The target was single-stranded DNA-binding protein: MAGETIITVVGNLTADPELRFTQNGLPVASFTIASTPRSFDRTAQEWKDGDALFLRASCWREFAEHVAGSLTKGMRVIATGRLRQRAYQDREGVQRTAIELEVDEIGPSLRYATAQVTRAARTDGQQRPAASAPVEEQWATSEPPAGEWAGGFGDDTPF

The starting binder was: SLYALMKDQWHEAAGLEAAGEYEKVLRKAKIFIDFLGDTLHNLKEAGESPEYIAMVDRAYEAFRELYRRVKAKYEAAQ

Predicted complex (target, then binder):
Amino acid sequence: MAGETIITVVGNLTADPELRFTQNGLPVASFTIASTPRSFDRTAQEWKDGDALFLRASCWREFAEHVAGSLTKGMRVIATGRLRQRAYQDREGVQRTAIELEVDEIGPSLRYATAQVTRAARTDGQQRPAASAPVEEQWATSEPPAGEWAGGFGDDTPF
Amino acid sequence: SLYALMKDQWHEAAGLEAAGEYEKVLRKAKIFIDFLGDTLHNLKEAGESPEYIAMVDRAYEAFRELYRRVKAKYEAAQ
């Protein structure tokens, strides 16, 4: 579409991407990129971290499966995509703006790491991946396994 | 996962509070509270499970309480 805002963001994945499937079986991967700007502090003669930007990102279809299978928590990534803005009212009636990135391309940053790349199998005719878990089980939930979050108070968190 | 992010951010904020870095806690918490508020909105619109939404809601409120508590400490230290 014409007029879309395309941005590039460099940052780190805050957690492994979550892969889920819609009711129609369409894959979607969701993840968050943390981008922390740095500036040189002339008084301290050292680089300082600024405030982090948390950017919710998503991608669809076969691309989502590649992303979820390739990227993990902590990886520094370079992503480009279409920036989306949505307005809503919060629980207190205040107008809010949600910012999201629909990812068009993403890859690991090689500034501090190396990578091995494996060519994905070509998909003709829109078939399901043969190695996937049964789609019906994947369709049952879009949340992480209960063991990850259901017993959370053991980490001295109130949630 | 979103849970892992919330856990990491909570532990980071707790560490900064213990170190007396109240202004840093306030800045980080405010940003993350806004992010969680937006996230809660998106989860509800997507029809995510009530149990998952409730867990994120608890985290959202926990960060808001942390912000209020640390703000009081920061102002008392002025």

All structures and binding effects described here were predicted by computation, and none was measured.

Carrying tryptophan 10 to tyrosine in its first helix, the binder formed a predicted interaction with the target that roughly matched that of the starting design. Neither version could be placed on the target with confidence, so there were no contacts by which to compare the two aromatic rings. The starting design remained the reference, the best design so far and the basis for the next variant.

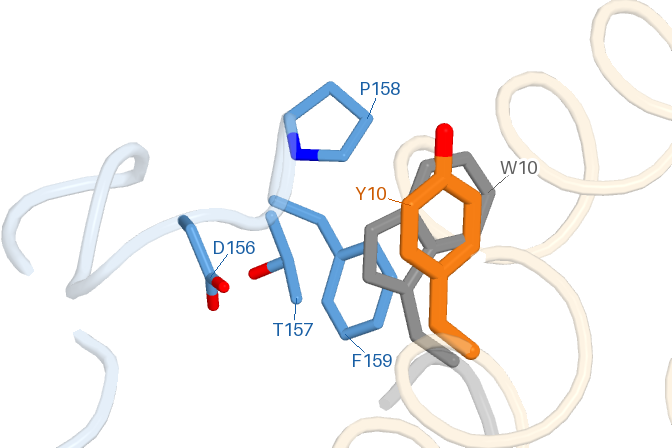
Tryptophan 10 to tyrosine near target Asp156 to Phe159, with the old side chain in gray, the new one in orange and target residues in blue. Each close-up shows one of several predicted models, with close polar atoms joined by dashes; the text follows the consensus of the predictions, so the two can differ.

The next variant combined arginine 27 to leucine and phenylalanine 35 to leucine in the second helix with glutamate 61 to asparagine in the third, and what it did to predicted binding was reduce it. Two charges and an aromatic ring were gone, but with the binder's position still uncertain, contacts could not explain the decline. The reference stayed as it was.

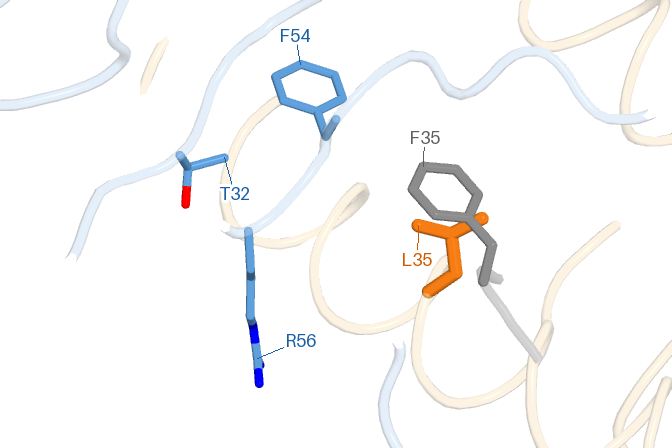
Phenylalanine 35 to leucine, with target Thr32, Phe54 and Arg56.

With leucine 5 to phenylalanine in the first helix, the binder was predicted to bind far more avidly. It now took up a well-defined position, with the new ring against target Thr14, Thr32 and Phe54. A broad, flat side chain probably covered this patch of threonines and an aromatic ring better than branched leucine could. This variant became the reference.

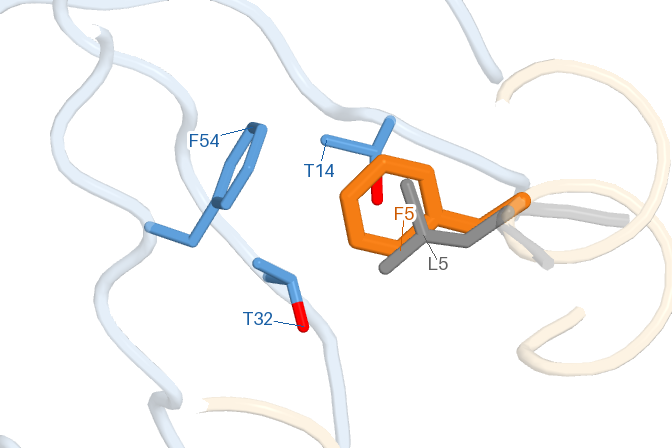
Leucine 5 to phenylalanine, with target Thr14, Thr32 and Phe54.

Modelling arginine 27 to isoleucine together with alanine 62 to leucine, in the third helix, suggested much poorer binding. Binder Arg27 had formed a salt bridge with target Asp51, which the uncharged isoleucine only grazed. Leucine added target Phe159 to alanine's contact with Pro158, while binder His11 lost its hydrogen bond to target Asp156. Either the lost polar pairings or the extra bulk could have been responsible, and neither substitution was kept.

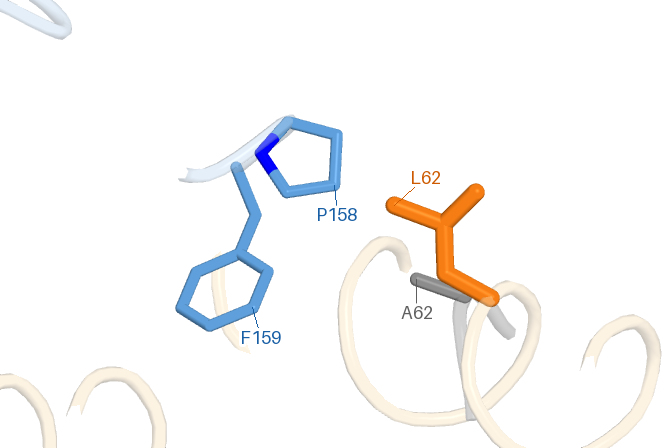
Alanine 62 to leucine, with target Pro158 and Phe159.

For glutamate 48 to aspartate, in a binder loop, essentially no effect on affinity was expected. The shorter side chain preserved the salt bridge to target Arg20, suggesting that either acid could reach it. A new salt bridge between binder Lys7 and target Asp155 brought no evident advantage, and the reference was unchanged.

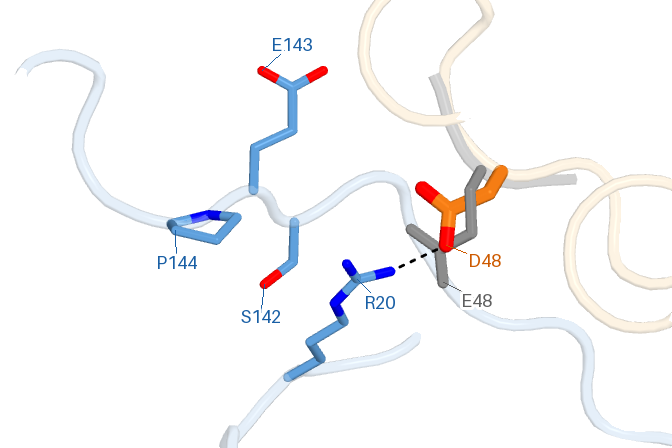
Glutamate 48 to aspartate, with target Arg20 and Ser142 to Pro144.

Carrying tyrosine 52 to asparagine and methionine 55 to aspartate in the third helix, the binder formed a far weaker predicted interaction than the reference. The tyrosine had rested against target Pro144 and Trp149, and the methionine against that same tryptophan. Asparagine found no lasting partner, and aspartate merely brushed target Phe159. Exchanging two large side chains for short polar ones probably removed useful hydrophobic contact, and the pair was dropped.

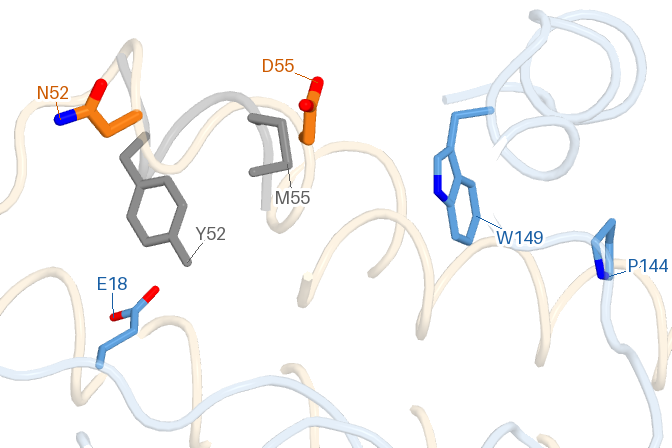
Tyrosine 52 to asparagine and methionine 55 to aspartate, with target Glu18, Pro144 and Trp149.

What alanine 62 to valine did to predicted binding was essentially nothing, so the reference kept its alanine. Like leucine before it, valine touched target Phe159 as well as Pro158, without benefit. This tolerance hinted that losing binder Arg27 had mattered in the earlier pair, although leucine is larger than valine and might have carried its own cost.

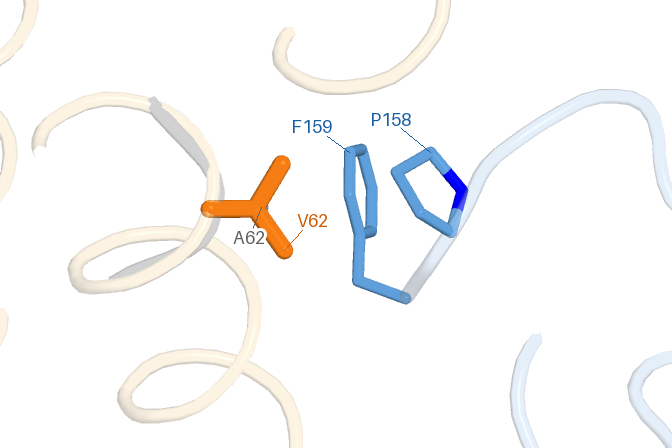
Alanine 62 to valine, with target Pro158 and Phe159.

With arginine 58 to isoleucine in the third helix, the binder was expected to bind much as before. Arginine had lain against target Phe159, and isoleucine reached both that ring and target Phe153. Elsewhere, binder Phe63 gained contact with target Phe159, while binder Tyr52 left target Pro144. Gains and losses may have balanced, and the substitution was not adopted.

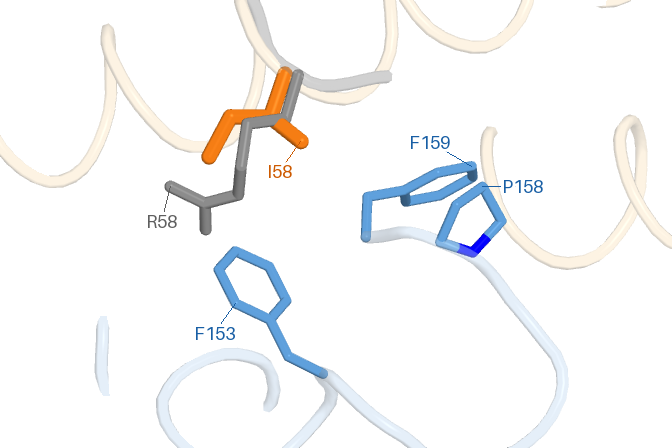
Arginine 58 to isoleucine, with target Phe153, Pro158 and Phe159.

Modelling phenylalanine 5 to leucine with glycine 37 to alanine, in the second helix, suggested much poorer binding. The ring had covered target Thr14, Thr32 and Phe54, and the glycine had skimmed target Tyr88, but now the binder could no longer be placed reliably. Undoing the earlier gain at position 5 was probably explanation enough, though alanine's share was unknown. The reference stood.

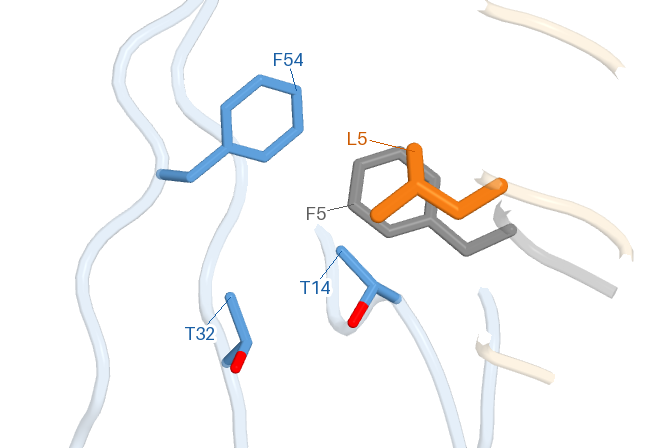
Phenylalanine 5 to leucine, with target Thr14, Thr32 and Phe54.

The expected effect on affinity of tyrosine 3 to arginine, tryptophan 10 to tyrosine and alanine 59 to glycine was beneficial. In the first helix, binder Tyr10 kept tryptophan's contacts with target Thr157, Pro158 and Phe159. Binder Tyr3 had met target Glu148, Trp149 and Phe159, whereas arginine only brushed the last, and glycine in the third helix loosened alanine's contact with that same ring. Meanwhile, binder Lys7 settled against target Thr157 and Phe159. These mixed changes did not clearly explain the gain, and all three substitutions entered the new reference together.

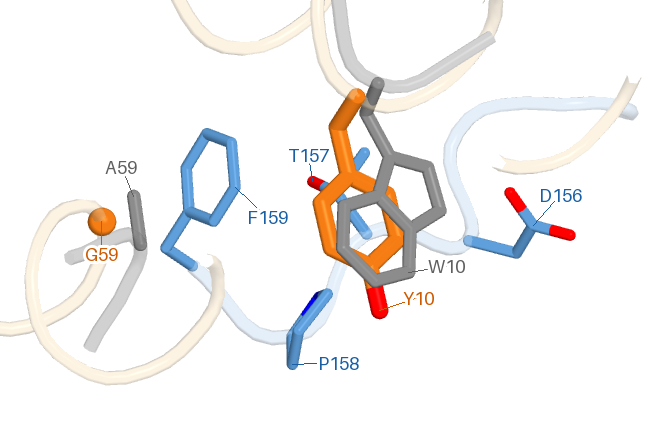
Tryptophan 10 to tyrosine and alanine 59 to glycine, with target Asp156 to Phe159.

Carrying aspartate 38 to threonine in the second helix, the binder formed a weaker predicted interaction than this reference. Threonine still lay against target Tyr88 and Ala98 and kept the backbone hydrogen bond to Tyr88. It lost the other hydrogen bond to that tyrosine and the salt bridge to target Arg96, suggesting that a neutral hydroxyl could not replace the carboxylate. Aspartate was retained.

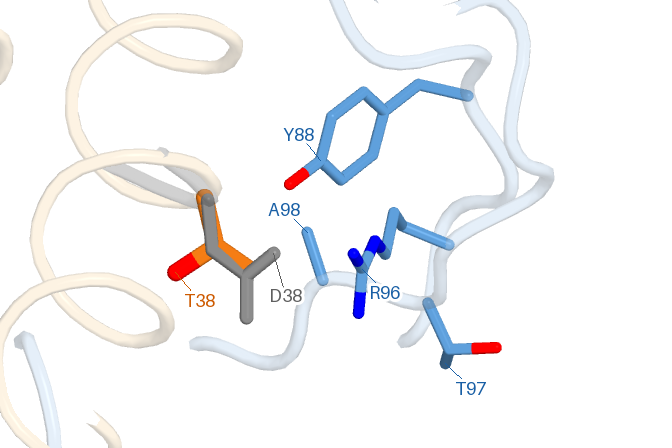
Aspartate 38 to threonine, with target Tyr88, Arg96, Thr97 and Ala98.

What tyrosine 60 to serine, in the third helix, did to computed binding was reduce it. Tyrosine had leaned on target Arg91, whereas serine made no persistent contact. An aromatic ring offers a broad surface to arginine's long chain and flat charged group, which serine was presumably too small to supply. The reference kept its tyrosine.

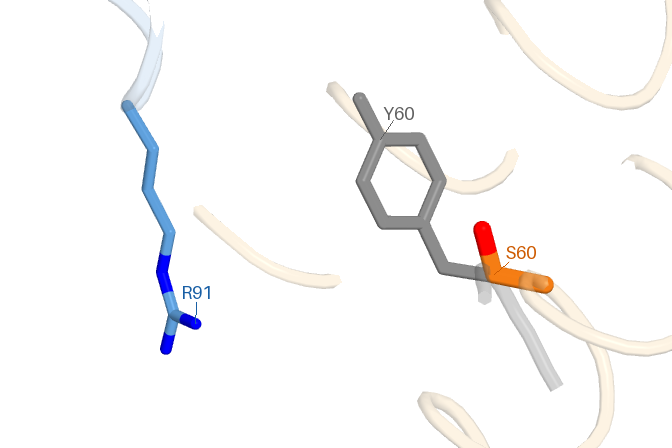
Tyrosine 60 to serine, with target Arg91.

With glutamate 48 to aspartate and serine 49 to threonine, neighbours in a loop, the binder was predicted to bind more avidly. Aspartate maintained the salt bridge to target Arg20, and threonine lightly touched target Arg20 and Thr141, where serine had lacked a stable partner. Binder Tyr52 and Phe35 also gained contacts with target Arg20 and Arg56, respectively. Since aspartate alone had made little difference in an earlier reference, the threonine or the combination probably helped. This variant became the reference.

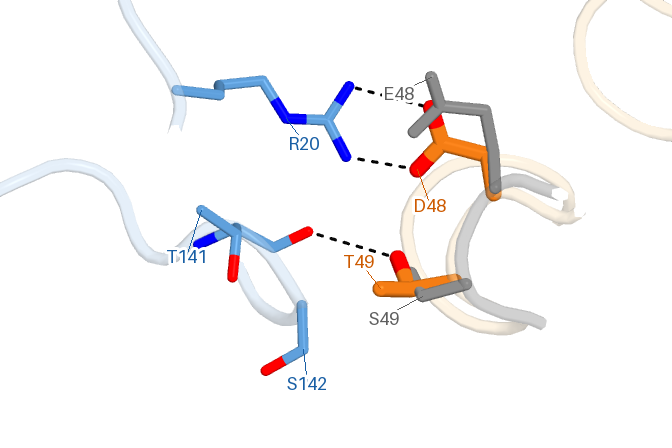
Glutamate 48 to aspartate and serine 49 to threonine, with target Arg20, Thr141 and Ser142.

Modelling threonine 39 to glutamine and lysine 44 to tryptophan in the second helix, with glutamate 51 to arginine in the third, suggested poorer binding. Binder positions 39 and 51 stayed against target Arg56 and Glu143, respectively, but the new arginine formed no salt bridge. Tryptophan removed a positive charge from beside target Arg91 without finding a contact of its own. The contacts left the decline unexplained, and all three substitutions were set aside.

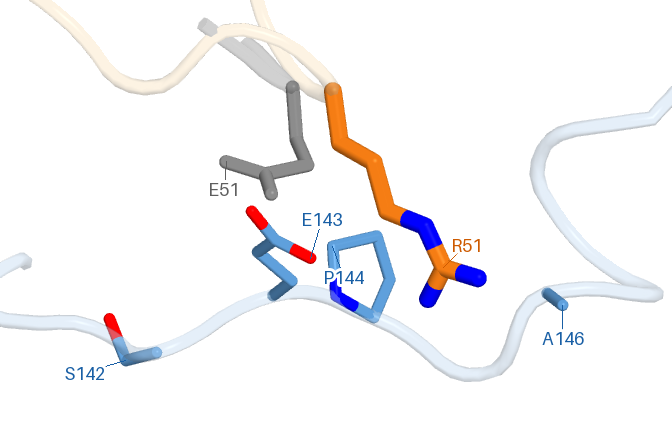
Glutamate 51 to arginine, with target Ser142, Glu143, Pro144 and Ala146.

The expected effect on affinity of phenylalanine 5 to aspartate was strongly detrimental. Aspartate made hydrogen bonds to target Thr14 and Thr32, but gave up the ring's close fit against them and target Phe54. The new bonds probably could not repay the lost nonpolar contact and the cost of drawing a charge out of water. Phenylalanine stayed.

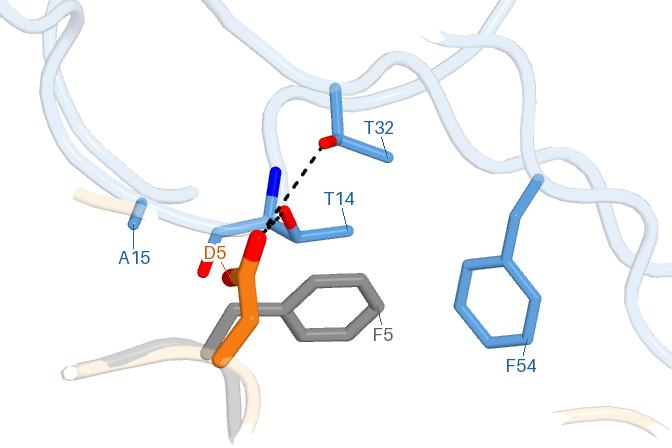
Phenylalanine 5 to aspartate, with target Thr14, Ala15, Thr32 and Phe54.

Carrying leucine 2 to asparagine, glycine 59 to aspartate and glutamate 61 to leucine, the binder formed a far weaker predicted interaction and had no dependable position on the target. Binder Leu2, in the first helix, had made a backbone hydrogen bond to target Glu18, and binder Glu61 a salt bridge to target Arg91. The glycine had sat at the edge of target Phe159, where a charge might be unwelcome. No single cause could be isolated, and the reference was retained.

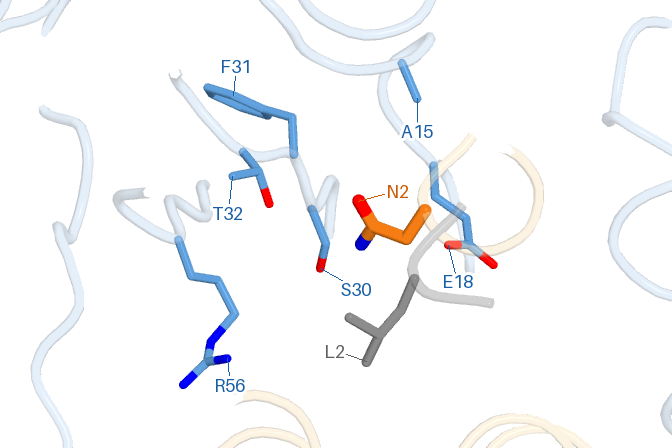
Leucine 2 to asparagine, with target residues including Ala15, Glu18, Thr32 and Arg56.

What phenylalanine 5 to leucine and histidine 41 to phenylalanine together did to predicted binding was reduce it sharply. Leucine still touched target Thr14, Thr32 and Phe54. In the second helix, the new phenylalanine added target Arg86 to histidine's contact with Tyr88, but binder Asn42 lost its hydrogen bond to that arginine. Earlier variants pointed to the missing ring at position 5, although the second substitution may have contributed. Neither was kept.

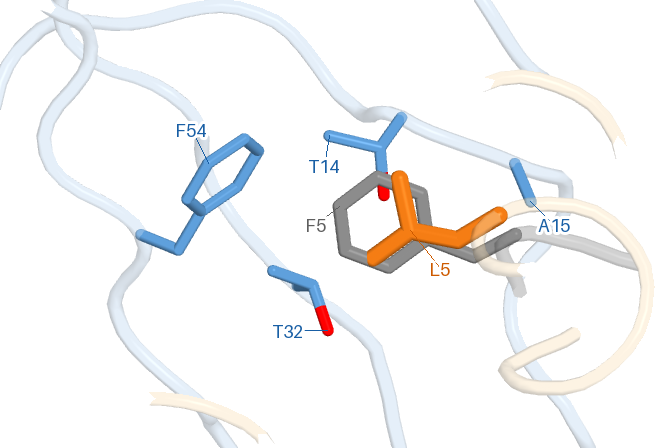
Phenylalanine 5 to leucine, with target Thr14, Ala15, Thr32 and Phe54.

The best design overall carried Arg3, Phe5, Tyr10, Asp48, Thr49 and Gly59, and was predicted to bind far better than the starting binder: SLRAFMKDQYHEAAGLEAAGEYEKVLRKAKIFIDFLGDTLHNLKEAGDTPEYIAMVDRGYEAFRELYRRVKAKYEAAQ

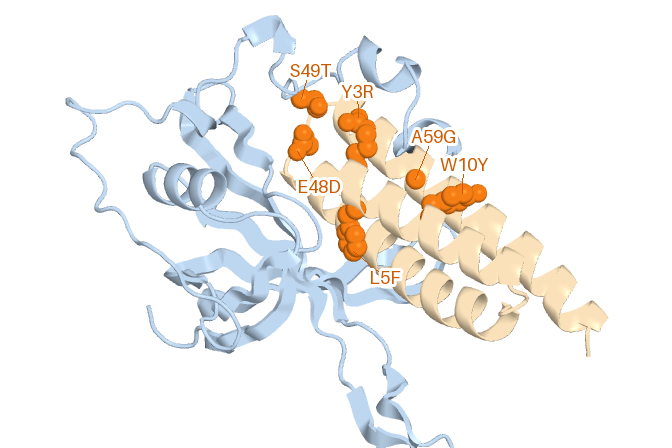
The final complex, with the target in pale blue, the binder in pale orange and side chains that differ from the start as orange spheres.

Against this target, the predictions most clearly favored phenylalanine at binder position 5, covering target Thr14, Thr32 and Phe54. They also favored aspartate at 38 for target Tyr88 and Arg96, and tyrosine at 60 for target Arg91. Evidence from combined substitutions supported an acid at 48 with threonine at 49 near target Arg20, large side chains with hydrophobic surface at 52 and 55, and arginine at 27 opposite target Asp51. Tyr10 and Gly59 were favored as a group with binder Arg3, which paired with target Glu148 in the final complex. The predictions argued against leucine or aspartate at 5, against shrinking the interface tyrosines to small polar residues, and against giving up salt bridges, while extra hydrophobic contact from positions 58 and 62 brought no expected gain.